# A helical minibinder against UDP-glucose 4-epimerase

## The starting design

The starting design is a 71-residue, three-helix minibinder that sits mainly on surface loops of its target, a UDP-glucose 4-epimerase from Planctomycetota. All structures and binding outcomes here come from computation, and none has been measured.

Target sequence: MRDVVLVTGGAGFVGTWVLRELLARGVSAVALDVAANPDRWRRVLGPRAADVPFVAASLLDHDALRRTCDEHRVTHFVHLAAVLTPACQADPCAGAAVNVLGGVTLFEEARRVNARGLSYASSLAVFGPQPDDPPPFLYGAFKKALEQVAEQYWRHFGVRSLGVRPHVVYGPERDGGLTAGPSLAARAAARGEPFAVGYTGTAGYDYVEDVARAFVRAALETPPGAAVVDLLSEPATTEELLALVRAEVPGAALSAAGPVLPVNRPPHPSPIEAVFADWQATPLAEGVRRTVAFYRARGVGPPD

Starting binder: SDEEIEEILEQFFEQFRPMLEQYIRYDFGDENIDEKLEEFLEKFRSLLKQAMRYIVDRGYDPQYLLLFFID

Computed backbone of the complex, before any changes:
């Protein structure tokens, strides 16, 4: 039976790059999300966008998920769909429905189809500001619950999974969230526009193609168990990242100011290299270069 | 006290307003940033106040409220 990967959140930033990685590997993919993003798919996937079926559905529509799995003969899952912190805090029941119940539903489908592999997005938000602190907000609590659900699905039902916790994901098509500033700075530089990043300090930066490879490998090569791994990419200050953008676009009008970004780090790191010993991250300079090159090559014009 | 938390929250909003404006710009566009930010802060004010109370009661730096805005 051939591999078919269902990607939830497949219209999102990371989800689109996951689809690109699957296509590059010659692996069949099906995307599920509440709404399509044809323009992002065209910019990232090009003509290959036509090769990916899209299912417009919520994770709360279990019948749609079941039909999708049966119709496409899904064998693997990449679970990225989630509702983020402000929405979870504003409507906890709706947040829990998507992030907790939707997660359980996805694991039930993986169990029902005897899935050969499953990866899912966790987050640094599962950790608090101090060691052993609980998550500070519901989003992180729901992601922590998902990690625990994964453990129980392995222990009691033999459903294997690998959770992945990215740090700051950067690259082409990142257009939202507080930490999108460096990606938007690269886009602005490529367009000849000034840009100011609103935070300073050191963060770990994960290049989006590496993040996509991590989710795809975690799904296709899922080990027995329910481990959760951290992407431990090269740390850099905001200014160091902007210097790399200026190396690609000399004279770019870029600045960084504002608070030092608070970072919740795992108290006991679980590096992806412990699961994939041959793992190699794209160096920050190269990821920045590719991000600038992406926007230059496509002649991205006015804001979408 | 509630009064202390309100003061800390207002100082947080003033200190980090440029960053909060960029956050709003990314999600809602460049027009009427000040109005959109005030609407956002008013919509979430009660939640942000309770989050700040938790942060302060635990002895954390008030800037940890920025985690509300991070993915």
């Amino acid at each position: 039976m051939r591999d078919v990967v269902l990607v939830t959140g497949g219209a999102g930033f990371v989800g689109t790059w996951v689809l690109r990685e699957l296509l590059a590997r010659g692996v069949s993919a099906v995307a599920l999300d509440v709404a399509a993003n044809p323009d992002r798919w065209r910019r990232v996937l090009g003509p290959r966008a036509a090769d990916v079926p899209f299912v417009a559905a919520s994770l709360l529509d279990h019948d749609a998920l079941r039909r999708t799995c049966d119709e496409h003969r899904v064998t693997h899952f990449v679970h990225l769909a989630a509702v983020l912190t402000p929405a979870c805090q504003a409507d906890p029941c709706a947040g829990a429905a998507v992030n907790v119940l939707g997660g359980v539903t996805l694991f039930e489908e993986a169990r029902r189809v005897n899935a050969r592999g499953l990866s899912y997005a966790s987050s640094l938000a599962v950790f608090g500001p101090q060691p052993d602190d609980p998550p500070p907000f519901l989003y992180g609590a729901f992601k922590k619950a998902l990690e625990q659900v994964a453990e129980q699905y392995w222990r009691h039902f033999g459903v294997r999974s690998l959770g992945v916790r990215p740090h700051v994901v950067y690259g082409p098509e990142r257009d939202g969230g507080l930490t999108a500033g460096p990606s938007l700075a690269a886009r602005a530089a490529a367009r000849g526009e000034p840009f100011a990043v609103g935070y300073t300090g050191t963060a770990g930066y994960d290049y989006v193609e590496d993040v996509a490879r991590a989710f795809v490998r975690a799904a296709l090569e899922t080990p027995p168990g329910a481990a959760v791994v951290d992407l431990l990419s090269e740390p850099a200050t905001t200014e160091e990242l902007l210097a790399l953008v200026r190396a690609e676009v000399p004279g770019a009008a870029l600045s960084a100011a504002g608070p030092v970004l608070p970072v919740n780090r795992p108290p006991h790191p679980s590096p992806i290299e412990a699961v994939f010993a041959d793992w190699q991250a794209t160096p920050l300079a190269e990821g920045v270069r590719r991000t600038v090159a992406f926007y230059r090559a496509r002649g991205v014009g006015p804001p979408d | 006290s509630d009064e202390e938390i309100e003061e800390i929250l207002e100082q947080f909003f003033e200190q980090f307003r440029p960053m909060l404006e960029q956050y709003i710009r990314y999600d809602f566009g460049d027009e009427n940033i000040d109005e959109k930010l005030e609407e956002f802060l008013e919509k979430f004010r009660s939640l942000l106040k309770q989050a700040m109370r938790y942060i302060v009661d635990r002895g954390y730096d008030p800037q940890y409220l920025l985690l509300f805005f991070i993915d």

On binder helix 1, Met19, Tyr23 and Tyr26 cover a patch that includes the target's Leu178, Gly198 and Leu184. Helix 2 lies against the target's Pro86, Gln89, Ala90 and Phe137. Helix 3 reaches the target's Pro259, Pro262 and Asn264, while its Phe68 faces the same patch as helix 2. Each variant is built on the best design so far and compared with it.

## Helices 2 and 3

Swap in p.Phe44Thr + p.Tyr64Gln and the binder is predicted to bind much like the starting design. Thr44 gives up the phenylalanine's contact with target Pro86. Gln64 still touches target Pro129 and adds a hydrogen bond to target Asn264. Loss and gain may cancel, or both may be minor. Neither mutation is kept.

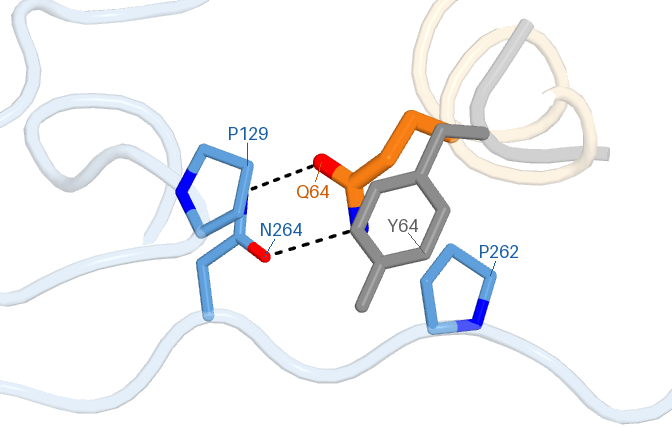
Binder p.Tyr64Gln near target Pro129, Pro262 and Asn264, with the old side chain gray, the new one orange and target residues blue. Only one of the repeated predictions is pictured each time, with dashes for its possible hydrogen bonds; some don't hold up in repeat predictions, and the text doesn't count them.

Once p.Gln63Ile + p.Leu67Gln + p.Ile70Met is introduced, the modelled interaction with the target strengthens. Gln63 only grazes the target, whereas Ile63 rests against its Pro259 and Pro262. Gln67 trades leucine's packing for a hydrogen bond to target Asn264. Met70 keeps target Leu178 and Leu261 and also reaches Pro262. Nonpolar side chains plausibly suit the proline rings, and an amide suits the asparagine, but the credit cannot be divided. All three mutations are carried forward.

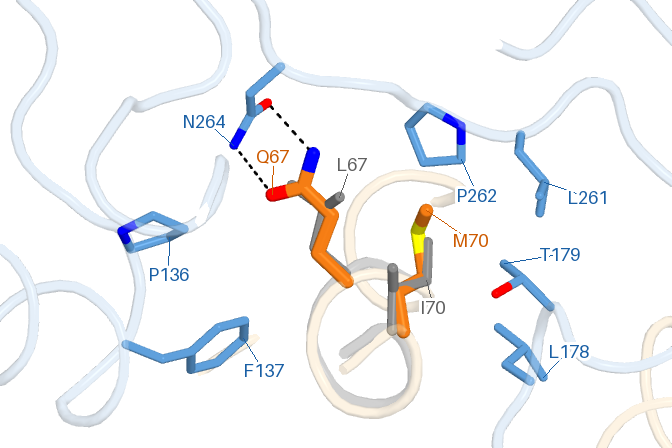
Binder p.Ile70Met and p.Leu67Gln with target Phe137, Leu178, Leu261, Pro262 and Asn264.

After p.Tyr54Phe, the binder is expected to hold on about as tightly as the best design so far. Without its hydroxyl, the ring goes from brushing target Pro134 to lying against Pro136. That contact apparently adds little, and Tyr54 stays.

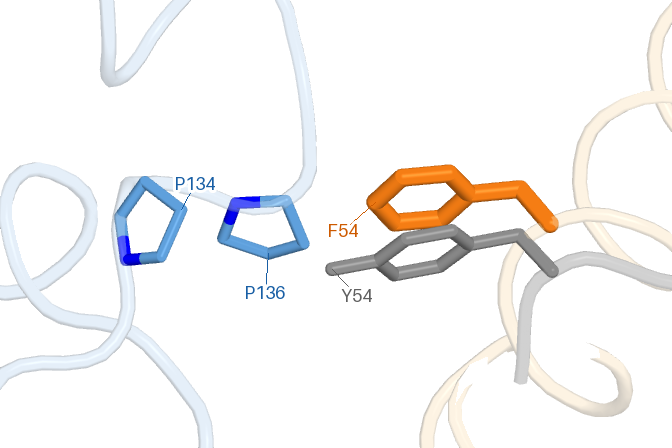
Binder p.Tyr54Phe beside target Pro134 and Pro136.

## Around the target's Leu178

Under p.Tyr26Leu + p.Phe69Ile, predicted binding is worse. Binder Tyr26 spans the target's Asp175, Gly176 and Leu184, but leucine reaches only Leu184. Ile69 keeps the contact with target Leu178 and gains a backbone-to-backbone hydrogen bond to it. The reduced coverage at 26 is a plausible cause, though neither mutation is tested alone. Both are dropped.

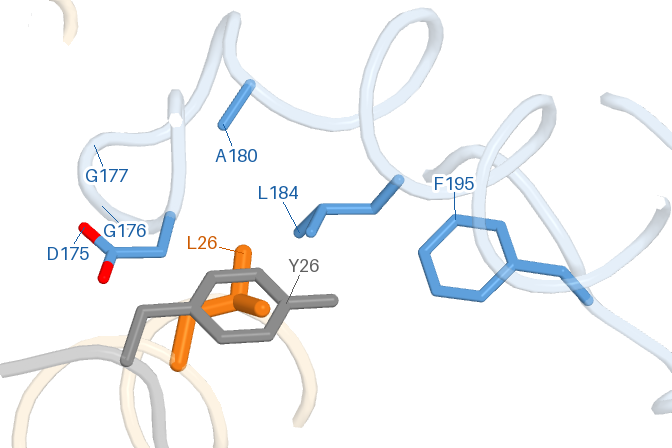
Binder p.Tyr26Leu with target Asp175, Gly176, Leu184 and Phe195.

Once p.Tyr23Asp is made, the binder is predicted to grip far more loosely than the best design so far. Binder Tyr23 lies on target Gly177 and Leu178, and with aspartate no reliable bound arrangement emerges. Glycine leaves backbone exposed for a flat ring to cover, and a short, charged side chain is probably a poor substitute. Tyr23 is retained.

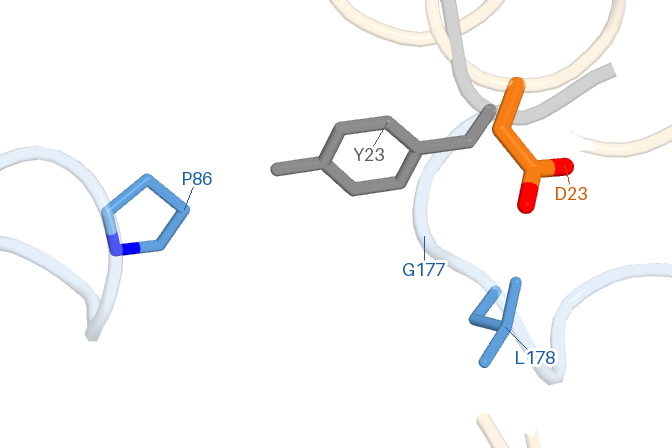
Binder p.Tyr23Asp, overlaid on the earlier design's pose, near target Gly177 and Leu178.

The computed outcome for p.Tyr23Trp + p.Ile63Lys, against the best design so far, is a loss. Trp23 keeps the tyrosine's contacts with target Gly177 and Leu178. Lys63 loses isoleucine's packing on target Pro259 and Pro262 and only skims Val260 and Pro262. This points toward the lysine, although the larger ring may also carry a cost. The variant is set aside.

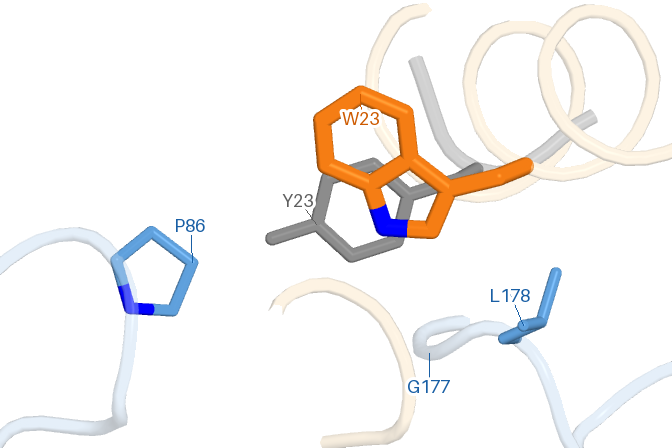
Binder p.Tyr23Trp with target Pro86, Gly177 and Leu178.

## The face of helix 3

Swap in p.Phe68His and the model gives a much weaker binder. Phe68 contacts the target's Thr85, Pro86, Gln89 and Phe137, while the histidine variant cannot be placed with confidence. Histidine is aromatic but smaller and more polar, so this site seems to need a hydrophobic ring. Phe68 stays.

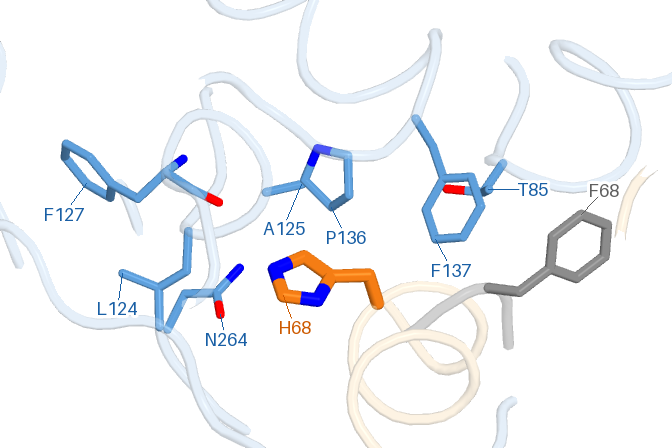
Binder p.Phe68His, superimposed on the earlier pose, among target Thr85, Phe127, Pro136 and Phe137.

Once p.Gln67Val is introduced, the predicted interaction weakens. Valine packs against target Phe137 and Pro262 but cannot make glutamine's hydrogen bond to Asn264. Binder Leu66 also loses touch with target Leu178, and binder Met70 with target Pro262. This single mutation suggests that the amide is worth more here than a small hydrophobic contact, so Gln67 remains.

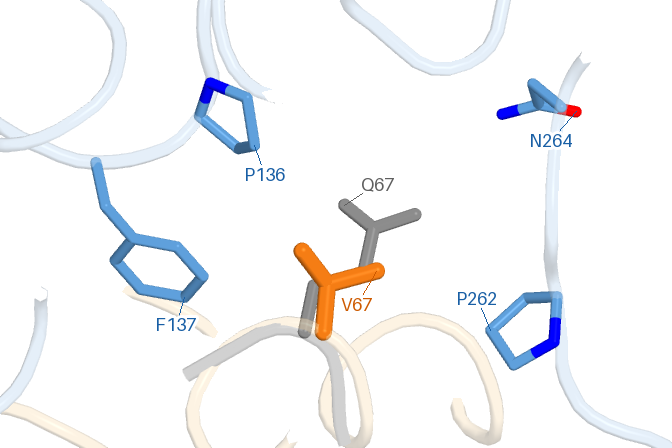
Binder p.Gln67Val with target Phe137, Pro262 and Asn264.

After p.Ile63Gln + p.Gln67Asp, the binder is expected to hold on far more loosely than the best design so far. Ile63's proline contacts and Gln67's hydrogen bond give way to an uncertain pose. The starting design docks with Gln63, which casts suspicion on the shorter, charged Asp67 or on the combination. Neither is adopted.

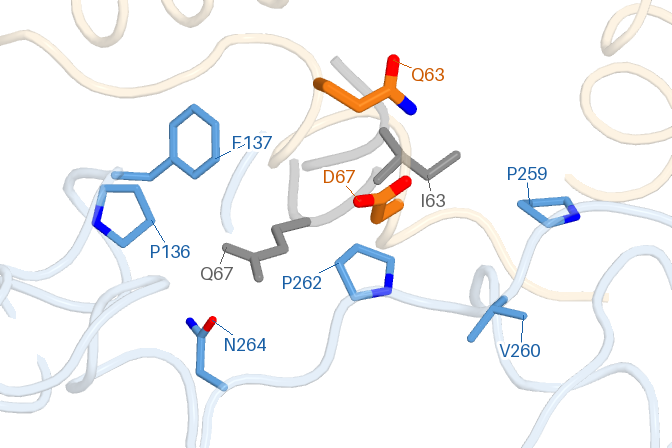
Binder p.Gln67Asp and p.Ile63Gln, laid onto the earlier pose, near target Pro259, Pro262 and Asn264.

## The target's proline-rich loops

Under p.Phe16Met + p.Ile55Phe, modelled binding is better. Binder position 16 touches target Pro259 with either side chain. Ile55 has no stable partner, whereas Phe55 meets target Pro136 and Phe137. Aromatic rings pack well against prolines and other rings, making this the likelier source of the gain, though Met16 may contribute. Both are carried forward.

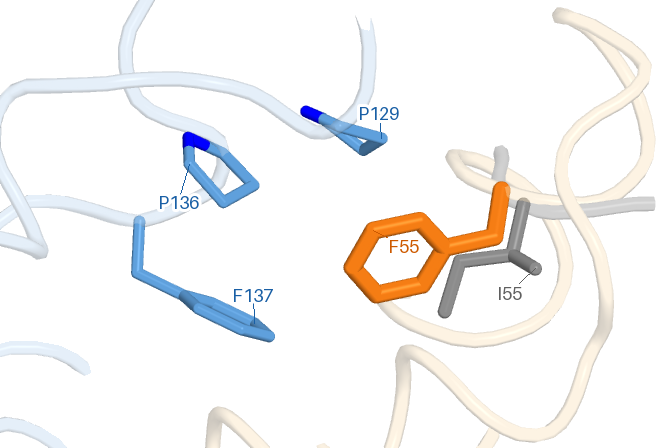
Binder p.Ile55Phe with target Pro129, Pro136 and Phe137.

Once p.Gln22Arg + p.Ile63Met is made, the predicted grip is far looser than that of the best design so far. Beforehand, binder Gln22 lightly touches target Ala196 and Ile63 sits on target Pro259 and Pro262. The variant has no trustworthy pose. Arginine adds bulk and charge, and methionine is more flexible than isoleucine, but the contacts do not show which matters. Both are discarded.

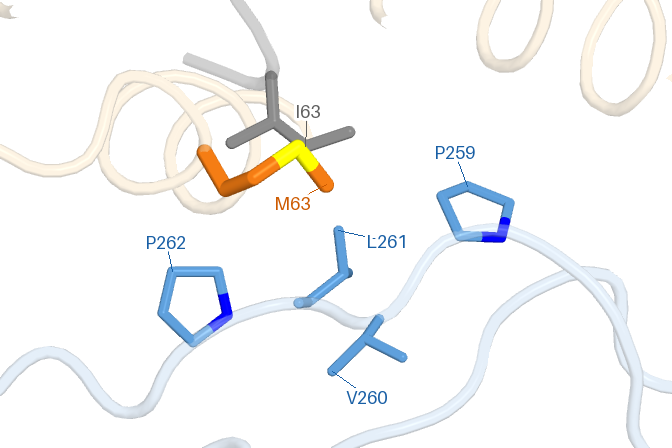
Binder p.Ile63Met beside target Pro259, Val260, Leu261 and Pro262.

The computed outcome for p.Phe55Gly + p.Met70Phe, relative to the best design so far, is a large loss. Glycine removes the ring lying on target Pro136 and Phe137 and tends to destabilize helices. A rigid phenylalanine may not fit where Met70 nestles among target Leu178, Thr179, Leu261 and Pro262. Either could explain why no dependable complex forms in the model, and neither is kept.

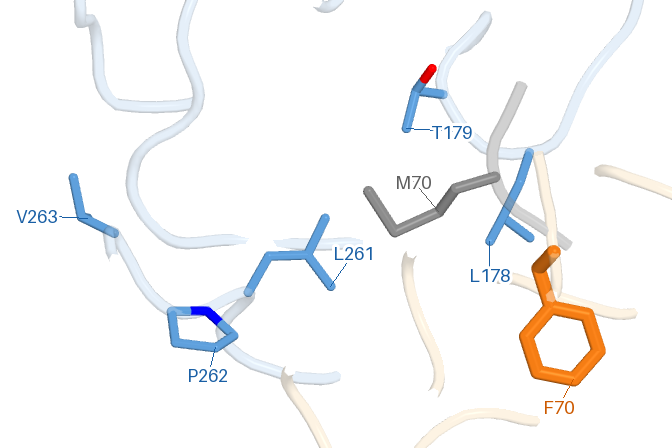
Binder p.Met70Phe with target Leu178, Thr179, Leu261 and Pro262.

Swap in p.Met19Leu and the result is a stronger binder by prediction. Both side chains touch the target's Leu178, Gly198, Tyr199 and Pro259, and elsewhere binder Phe44 picks up target Ala90. The unchanged partners at 19 do not explain the gain, though the less flexible leucine may fill the same space at a lower cost in mobility. Leu19 is carried forward.

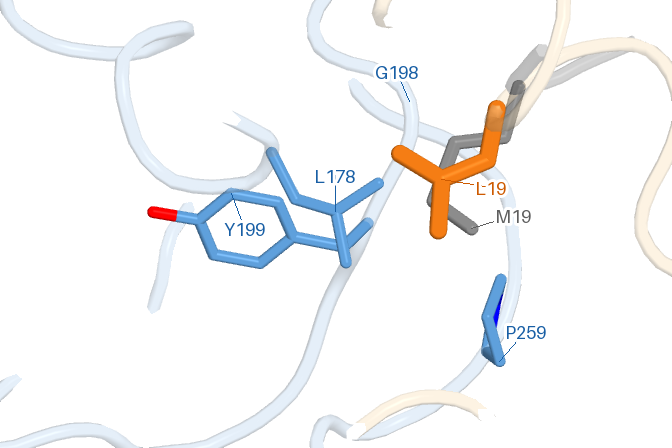
Binder p.Met19Leu among target Leu178, Gly198, Tyr199 and Pro259.

## Helix 2 and the turn into helix 3

Once p.Phe55Gln + p.Tyr60Asn + p.Ile63Tyr is introduced, the modelled interaction weakens sharply. Binder Tyr60 normally lies on target Pro129 and Gln130 and hydrogen-bonds to Asp133, while Phe55 and Ile63 cover other target prolines. The variant finds no convincing pose. Losing two rings and adding bulk at 63 could each hurt, so no single mutation takes the blame. None is retained.

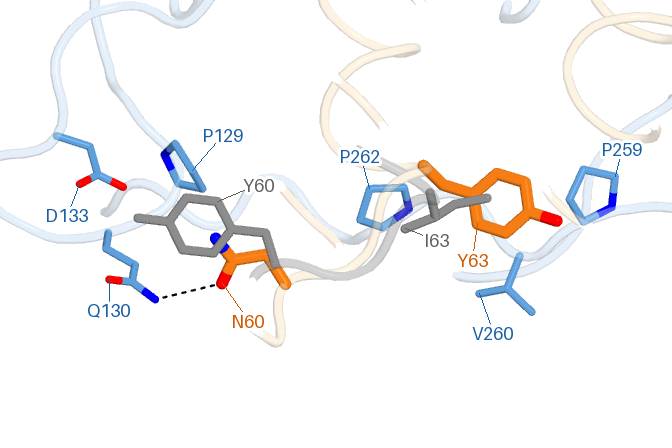
Binder p.Tyr60Asn and p.Ile63Tyr with target Pro129, Gln130, Asp133, Pro259 and Pro262.

After p.Phe44Tyr + p.Leu47Ala, the binder is predicted to hold on about as tightly as the best design so far. Tyr44 keeps the contacts with target Pro86 and Ala90. Ala47 loses leucine's packing on target Gln89 and Ala90, only brushing Gln89, while binder Phe40 comes onto target Pro86. This patch appears tolerant, but the variant is not taken forward.

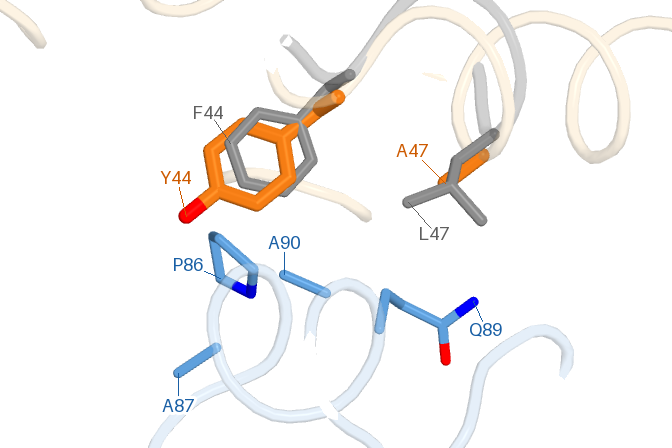
Binder p.Phe44Tyr and p.Leu47Ala with target Pro86, Gln89 and Ala90.

Under p.Tyr64Phe, computed binding is far worse. Binder Tyr64 rests on target Pro129 and Pro262, yet removing just its hydroxyl leaves the pose unresolved. No hydrogen bond from that hydroxyl is evident, so the contacts do not account for this. Glutamine is tolerated here in the earlier paired variant, hinting that a polar tip matters. Tyr64 stays.

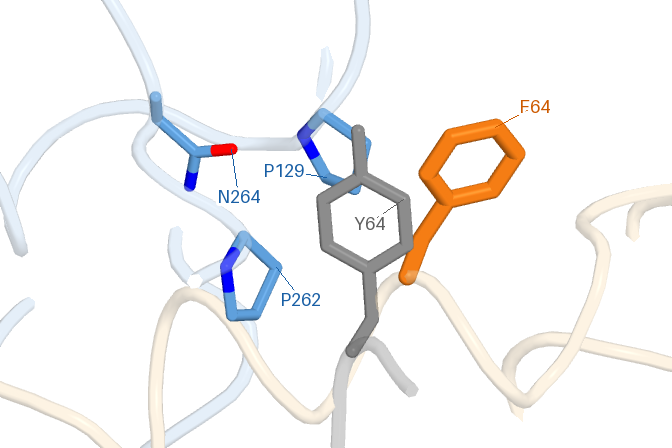
Binder p.Tyr64Phe, overlaid on the earlier pose, near target Pro129, Pro262 and Asn264.

## The final design

The best design overall carries p.Phe16Met + p.Met19Leu + p.Ile55Phe + p.Gln63Ile + p.Leu67Gln + p.Ile70Met. It is predicted to bind far better than the starting design, and its interface is modelled with confidence.

Final binder: SDEEIEEILEQFFEQMRPLLEQYIRYDFGDENIDEKLEEFLEKFRSLLKQAMRYFVDRGYDPIYLLQFFMD

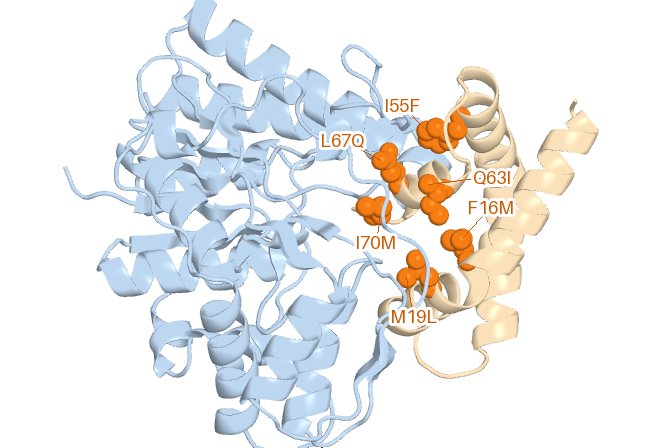
The whole final complex, with the target pale blue, the binder pale orange and side chains that differ from the start as orange spheres.

## What the target wants

The predictions favor hydrophobic coverage of the target's loops, with a few well-placed polar groups. Single mutations give the clearest support for four of the binder's side chains: Tyr23 over target Gly177 and Leu178, Phe68 against target Pro86 and Phe137, Tyr64 by target Pro129, and Leu19 by target Leu178 and Tyr199. They also favor a neutral amide at 67, where the final design's glutamine hydrogen-bonds to target Asn264 and the backbone of Pro262.

Evidence from combined mutations is less certain. It favors aromatic rings at binder positions 26, 55 and 60, a branched hydrophobic residue at 63 against target Pro259 and Pro262, and flexible methionine at 70. Positions 44, 47 and 54 appear more forgiving.

The predictions argue against aspartate at 23, histidine at 68, valine at 67 and phenylalanine at 64. Charged residues at 22, 63 or 67 are also suspect, though each appears only alongside another mutation.